Q: The target is an HTH-type FeoC domain-containing transcriptional regulator from the PVC group: MFSGIVKLLSERGALSVQEIALALGINSSALRPMLGMLEQKGKVLKVEIPCKKACTGGCTESDSMTFYKVRP

The starting binder is a nanobody, numbered sequentially along its chain: QVQLQESGGGLVQAGGSLRLSCAASGSTSNVVRTGWYRQAPGKEREFVAAISRLGSTLYRDSVKGRFTISRDNAKNTVYLQMNSLKPEDTAVYYCAAIDLEGPRPRYYWGQGTQVTVSS

Computed backbone of the complex, before any changes:
Amino acid sequence: MFSGIVKLLSERGALSVQEIALALGINSSALRPMLGMLEQKGKVLKVEIPCKKACTGGCTESDSMTFYKVRP
Amino acid sequence: QVQLQESGGGLVQAGGSLRLSCAASGSTSNVVRTGWYRQAPGKEREFVAAISRLGSTLYRDSVKGRFTISRDNAKNTVYLQMNSLKPEDTAVYYCAAIDLEGPRPRYYWGQGTQVTVSS
Repeated sequence: MFSGIVKLLSERGALSVQEIALALGINSSALRPMLGMLEQKGKVLKVEIPCKKACTGGCTESDSMTFYKVRP
Repeated sequence: QVQLQESGGGLVQAGGSLRLSCAASGSTSNVVRTGWYRQAPGKEREFVAAISRLGSTLYRDSVKGRFTISRDNAKNTVYLQMNSLKPEDTAVYYCAAIDLEGPRPRYYWGQGTQVTVSS
């Protein structure tokens, strides 16, 4: 699973948590700890889109506002 | 650099439909989201809808079920189909693309297209 995440991001570029979950067919709750571990190991970078600037109708969908990309 | 050109705005009666287009050109390989924002006179610009790189969509609650965002990758164009329009939808609609090449999001904006819904 960890190698599958890194492969997906390497092939498709930066993706949101929601997109990664859908592409790999896993729940966001299972995915988030894996992404956290990859970030701690220096394999990926986390990039957040600011809620106030991107959406005024609510910021309840953090999985669509949080992106990851492969660390160079 | 990303350039965005909106089209498809106009005047329509309540209950009517419009389709907005946003054609993108330039260096789009790091664009992770393209979407629509709107701004009525005297109000803050607000999010309407977005489509992500792999096709997932996000909508403002007040437009869910009435608006549909889609993309034609061959034309590098994002569409907003707006149905069941209400006077409250009256605004300038802006296309925005979000680029994550760097460590922080960068926004590219079109010039806007006016949508006016009369009662």

A: Every structure and binding outcome here is computed rather than measured.

Q: With the starting nanobody as the template, how does the Tyr107Gly variant bind?

A: It is predicted to bind far more weakly. The binder's Tyr107, in CDR3, only grazes the target's Ile49, Lys53 and Ala54, yet with glycine the nanobody cannot be placed reliably. Such faint contacts don't explain the loss, though the ring may support the loop's shape.

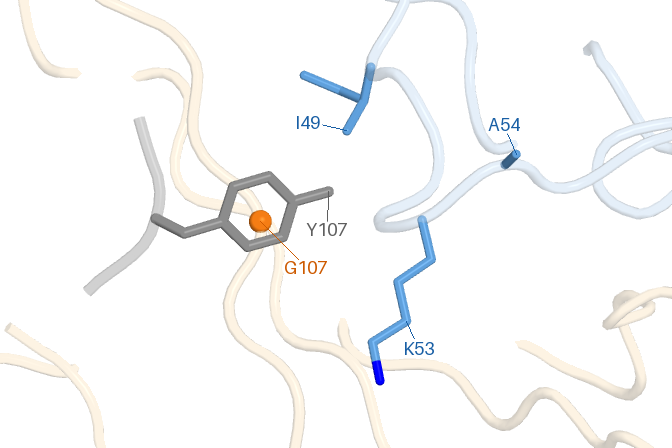
Tyr107Gly, with the old side chain in gray, the new residue in orange and target Ile49, Lys53 and Ala54 in blue. In every panel, a dashed line is a polar contact in that particular model; only those that persist from model to model count as bonds in the text.

Q: Is the Ser52Phe variant worth pursuing?

A: Yes, it is predicted to bind better and becomes the template. In CDR2, serine contacts only target Glu19, while phenylalanine also reaches Ser64 and Phe67. The ring probably fills space that serine leaves empty. The binder's framework also gains contacts with target Cys55 and Thr56.

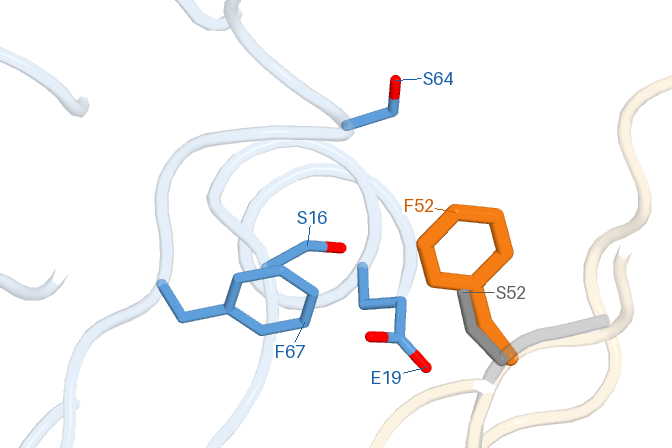
Ser52Phe beside target Glu19, Ser64 and Phe67.

Q: How does Ser56Arg affect the favourability of binding?

A: It is essentially unaffected in the prediction, so serine stays. This CDR2 serine just brushes target Glu19. Arginine hydrogen-bonds to target Gln18 and forms a salt bridge with Glu61, but the cost of ordering and desolvating it may cancel that gain.

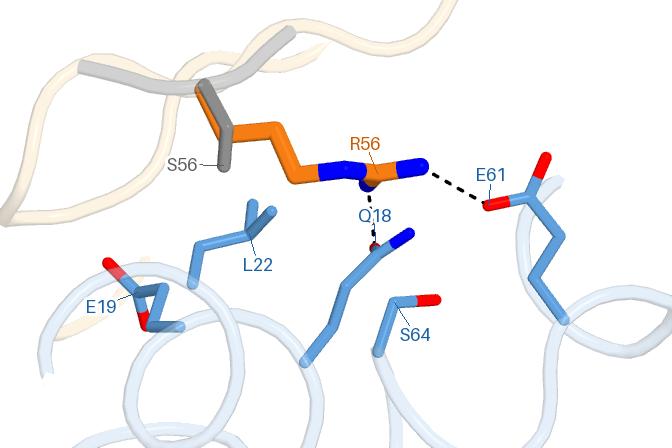
Ser56Arg near target Gln18, Glu19 and Glu61.

Q: Does Leu58Lys make the binder stick better?

A: Yes, predicted binding improves, and the edit joins the template. Leucine, in CDR2, hardly reaches target Ser64, whereas lysine hydrogen-bonds to Gln18 and pairs its charge with Glu61. These are the partners that arginine finds from position 56, so position 58 may offer a better approach to them. Framework contacts also rearrange.

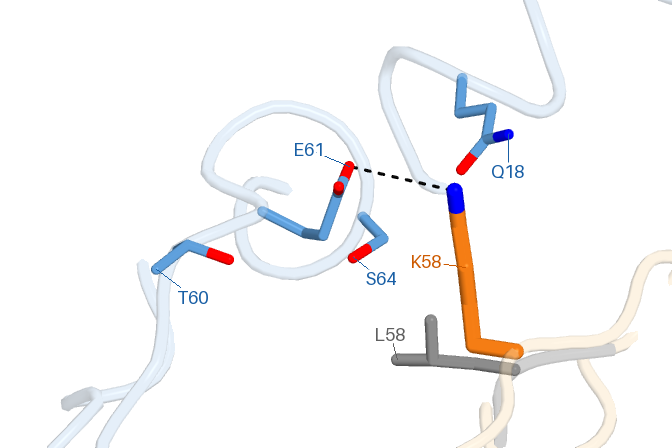
Leu58Lys with target Gln18, Glu61 and Ser64.

Q: How does the Tyr107Phe variant compare with the template?

A: It is expected to bind about equally, and tyrosine is kept. Both rings rest against target Ile49, and phenylalanine also meets Lys53. Given the glycine result, the ring seems to matter more than its hydroxyl.

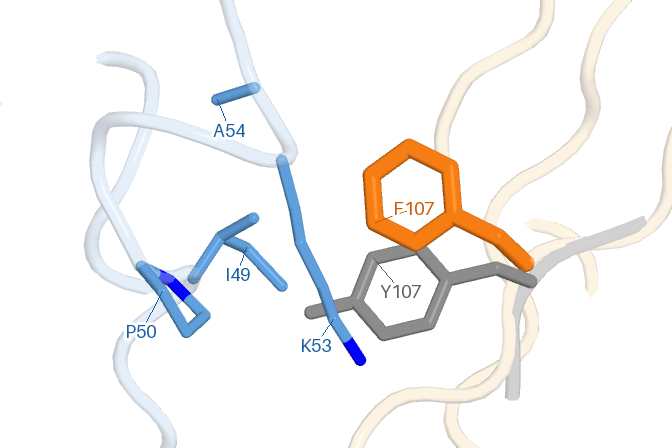
Tyr107Phe beside target Ile49 and Lys53.

Q: Is Pro105Val worth pursuing for binding?

A: No, on its own it is predicted to bind worse. This CDR3 proline lies against target Val47 and Ile49. Valine keeps only Ile49, and the binder's Tyr107 loses its contact with that residue. Proline may help seat the loop on this hydrophobic surface.

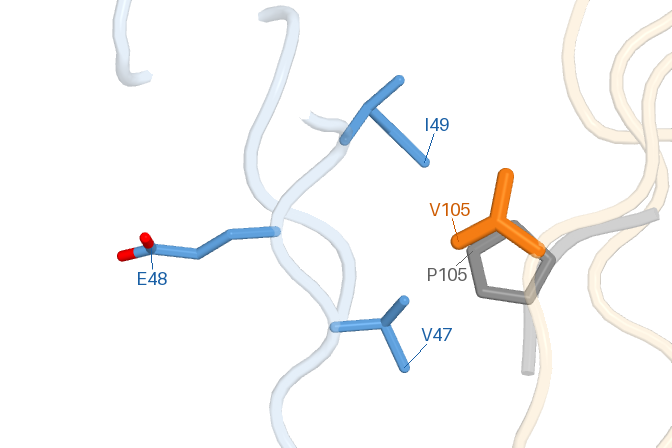
Pro105Val next to target Val47 and Ile49.

Q: What does Leu100Thr do to the favourability of binding?

A: It goes down in the prediction. Leucine, in CDR3, covers target Ala14, Val47 and Phe67. Threonine preserves the backbone hydrogen bond to target Lys69 but touches only Val47 within that patch, probably being too short and polar to cover it.

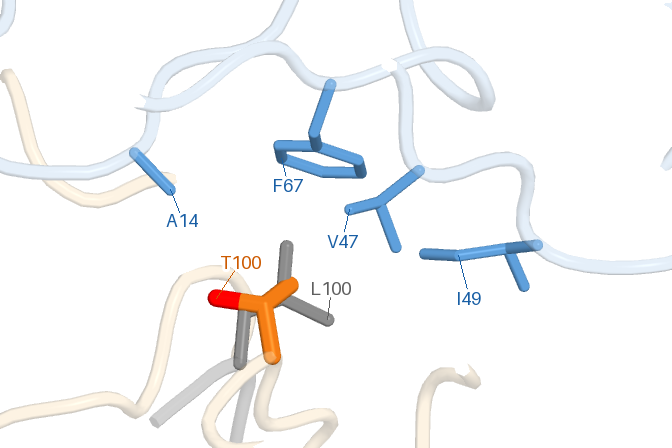
Leu100Thr facing target Ala14, Val47 and Phe67.

Q: Does Leu100Asp help the binder stick?

A: No, modelled binding is worse. Aspartate forms a salt bridge with target Lys69 but gives up leucine's contacts with Ala14, Val47 and Phe67. The binder's Glu101 also loses its backbone hydrogen bond to Lys69. A charge pair apparently cannot replace hydrophobic burial here.

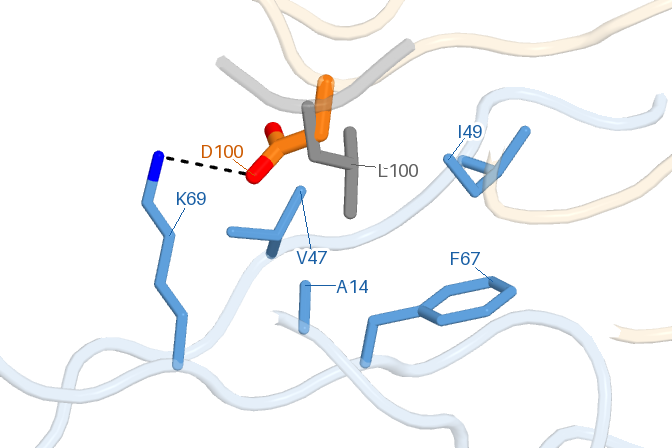
Leu100Asp among target Ala14, Val47, Phe67 and Lys69.

Q: How does the Arg53Asn variant bind relative to the template?

A: It is predicted to bind more weakly. Arginine extends from CDR2 to hydrogen-bond with the backbone of target Arg12 and Ala14, lying along Gly13 and Leu15. Asparagine retains only the bond from its own backbone to target Glu19, presumably lacking the reach for the rest.

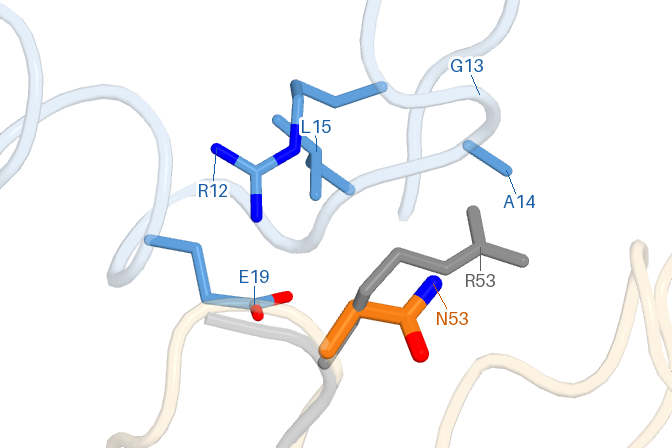
Arg53Asn alongside target Arg12, Ala14, Leu15 and Glu19.

Q: Is a variant combining Arg33Tyr, Arg53Leu, Leu54Arg and Gly102Asp worth pursuing?

A: No, it is predicted to bind far worse, and no dependable arrangement of the complex emerges. In the template, Arg33 in CDR1 skims target Cys55 and Met65, Leu54 in CDR2 rests on Arg12, Leu15 and Glu19, and Gly102 in CDR3 bonds through its backbone to Lys69. Leucine at 53 cannot supply arginine's side-chain hydrogen bonds, but no single edit can be blamed.

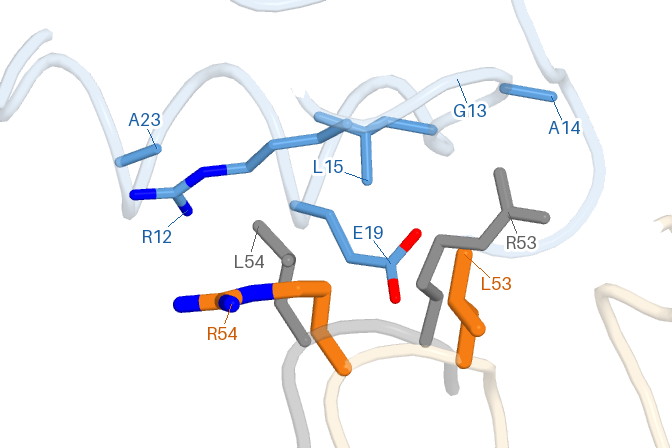
Leu54Arg and Arg53Leu near target Arg12, Ala14, Leu15 and Glu19.

Q: How is the favourability of binding affected by Phe52Tyr?

A: It is computed to be about the same, so the template is unchanged. Tyrosine keeps phenylalanine's contacts with target Glu19, Ser64 and Phe67, adds Ser16, and hydrogen-bonds to the Ser64 backbone. That bond may only repay the cost of taking the hydroxyl out of water.

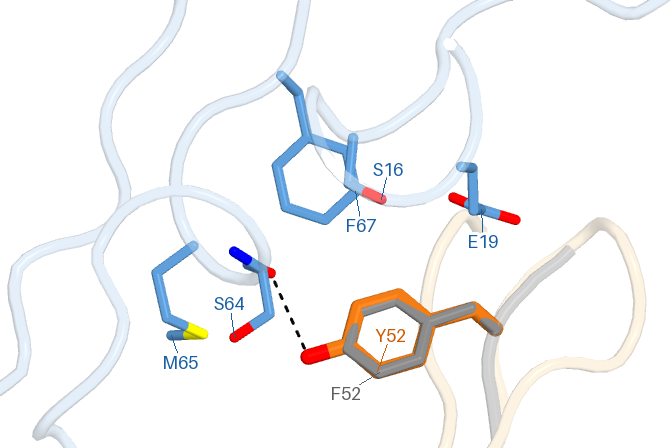
Phe52Tyr with target Ser16, Glu19, Ser64 and Phe67.

Q: Does Gly102Trp give a better hold on the target?

A: No, predicted binding weakens. Tryptophan reaches target Leu45, but glycine's backbone hydrogen bond to Lys69 disappears, and the binder's Leu100 loses touch with target Ala14. The bulky residue probably disturbs how CDR3 sits.

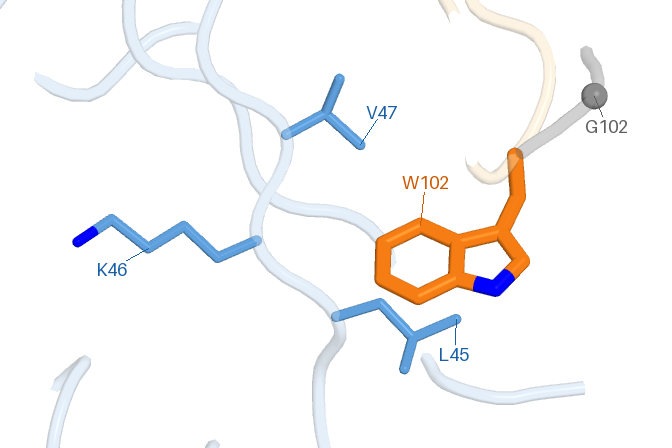
Gly102Trp near target Leu45 and Val47, with the old binder laid onto the new pose.

Q: How does the Arg53Lys variant bind?

A: It is predicted to bind much as the template does, and arginine stays. Lysine preserves the hydrogen bonds to the backbone of target Arg12 and Ala14, along with the Leu15 contact. Set beside asparagine, this suggests that the site suits a long, positively charged hydrogen-bond donor.

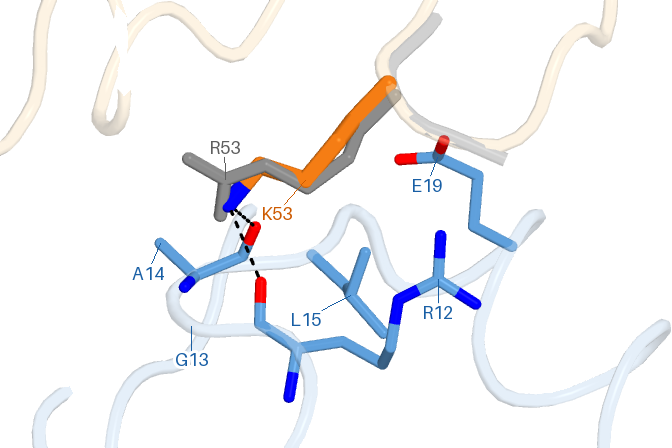
Arg53Lys beside target Arg12, Ala14 and Leu15.

Q: Is it worth pursuing Arg33Trp, Phe52Ile, Leu54Asp and Tyr107Arg together?

A: No, modelled binding is far worse, and the nanobody shifts on the target. Trp33 picks up target Ile49, while Arg107 loses it. Ile52 touches target Ser64 and Met65 but leaves Glu19 and Phe67. Asp54 makes only glancing contacts in place of leucine's packing, perhaps repelled by target Glu19. The individual effects cannot be separated.

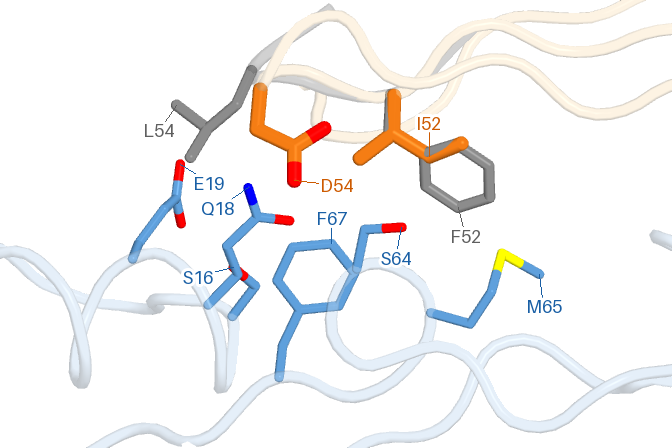
Phe52Ile and Leu54Asp near target Glu19, Ser64, Met65 and Phe67, with the old binder laid onto the new pose.

Q: What happens to the favourability of binding with Phe52Val?

A: It falls in the prediction. Valine keeps target Glu19 but loses Ser64 and Phe67, leaving the same contact as the original serine. Being hydrophobic seems insufficient here without the reach of a ring.

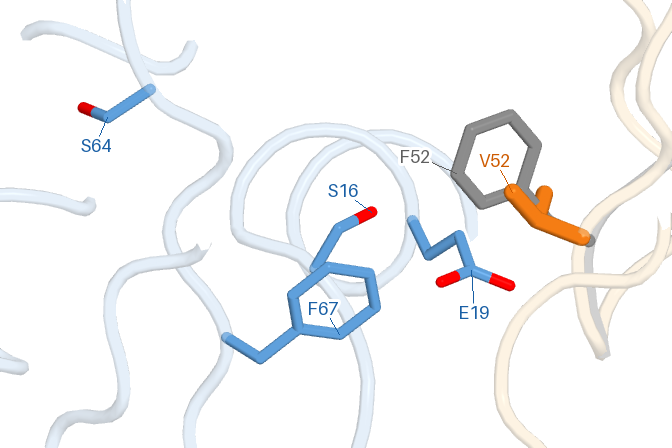
Phe52Val facing target Glu19, Ser64 and Phe67.

Q: Do Phe52Tyr, Ser56Ile, Leu100Ile and Pro105Val together make the binder stick better?

A: Yes, predicted binding improves, and this variant becomes the template. Tyr52 again adds target Ser16 and the bond to the Ser64 backbone. Ile56 settles against target Gln18, Glu19 and Leu22, where serine makes almost no contact. Ile100 still covers target Ala14, Val47 and Phe67, though without the backbone bond to Lys69, and Val105 keeps only Ile49.

The added packing at 56 is a plausible contributor, since Phe52Tyr alone is neutral and Pro105Val alone is unfavourable. However, neither isoleucine edit is tested separately, so the gain belongs to the combination.

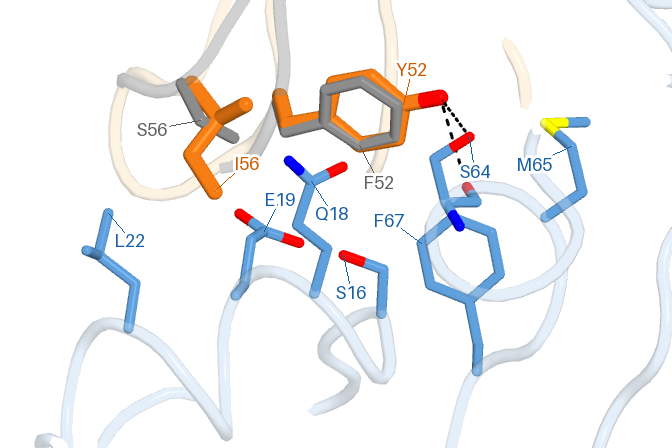
Phe52Tyr and Ser56Ile among target Gln18, Glu19, Leu22, Ser64 and Phe67.

Q: How does a variant with Tyr52Leu, Leu54Lys, Lys58Thr and Pro103Leu compare with that template?

A: It is predicted to bind far more weakly, with no trustworthy placement from which to read new contacts. The edits remove the ring at 52, put a charge where Leu54 meets target Leu15, and take away the lysine that pairs with target Glu61. Pro103, in CDR3, only brushes target Leu45 and Val47 but may shape the loop. Any of these changes could contribute.

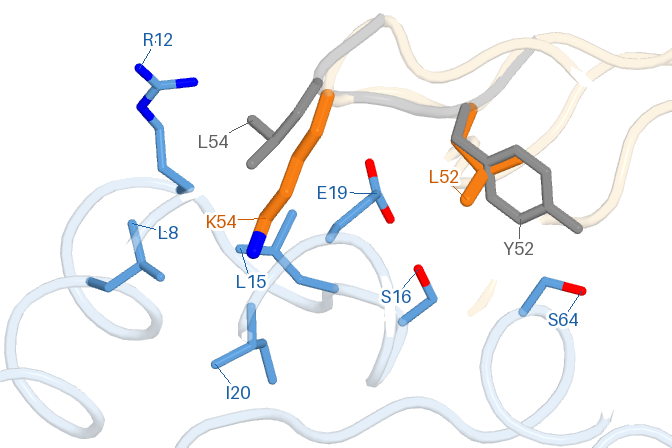
Tyr52Leu and Leu54Lys near target Leu15, Glu19 and Ser64, with the variant laid onto the template's pose.

Q: Which design ranks best overall?

A: The one carrying Ser52Tyr, Ser56Ile, Leu58Lys, Leu100Ile and Pro105Val, which has a confidently modelled interface and is predicted to bind far better than the start: QVQLQESGGGLVQAGGSLRLSCAASGSTSNVVRTGWYRQAPGKEREFVAAIYRLGITKYRDSVKGRFTISRDNAKNTVYLQMNSLKPEDTAVYYCAAIDIEGPRVRYYWGQGTQVTVSS

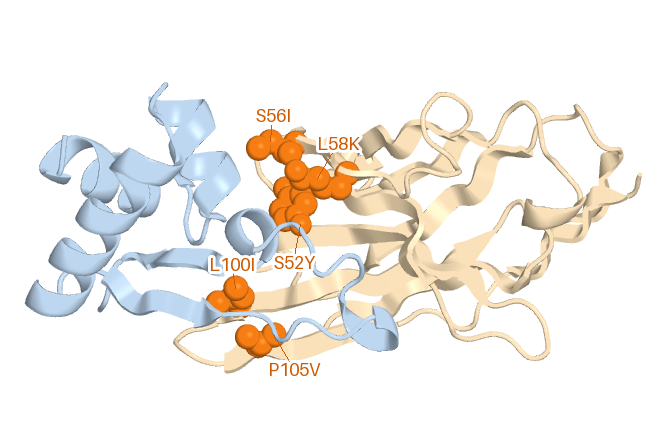
The final complex, with the target pale blue, the binder pale orange and side chains that differ from the start as orange spheres.

Q: What does this target want from a binder?

A: The predictions favour an interface carried by CDR2 and CDR3. In CDR2, that means an aromatic ring at 52 reaching target Ser64 and Phe67, arginine or lysine at 53 for the backbone of target Arg12 and Ala14, and lysine at 58 for target Gln18 and Glu61. Leucine at 54 and isoleucine at 56 fit around target Glu19, though the support for them comes from combined edits.

In CDR3, they favour leucine or isoleucine at 100 over target Ala14, Val47 and Phe67, glycine at 102 and an aromatic ring at 107. At 105, proline beats valine as a lone comparison, although the best design accommodates valine.

They disfavour short side chains at 52 or 53, polar or charged ones at 100, bulk at 102 and glycine at 107. An added hydrogen bond or salt bridge does not ensure better predicted binding, especially when it costs hydrophobic contact.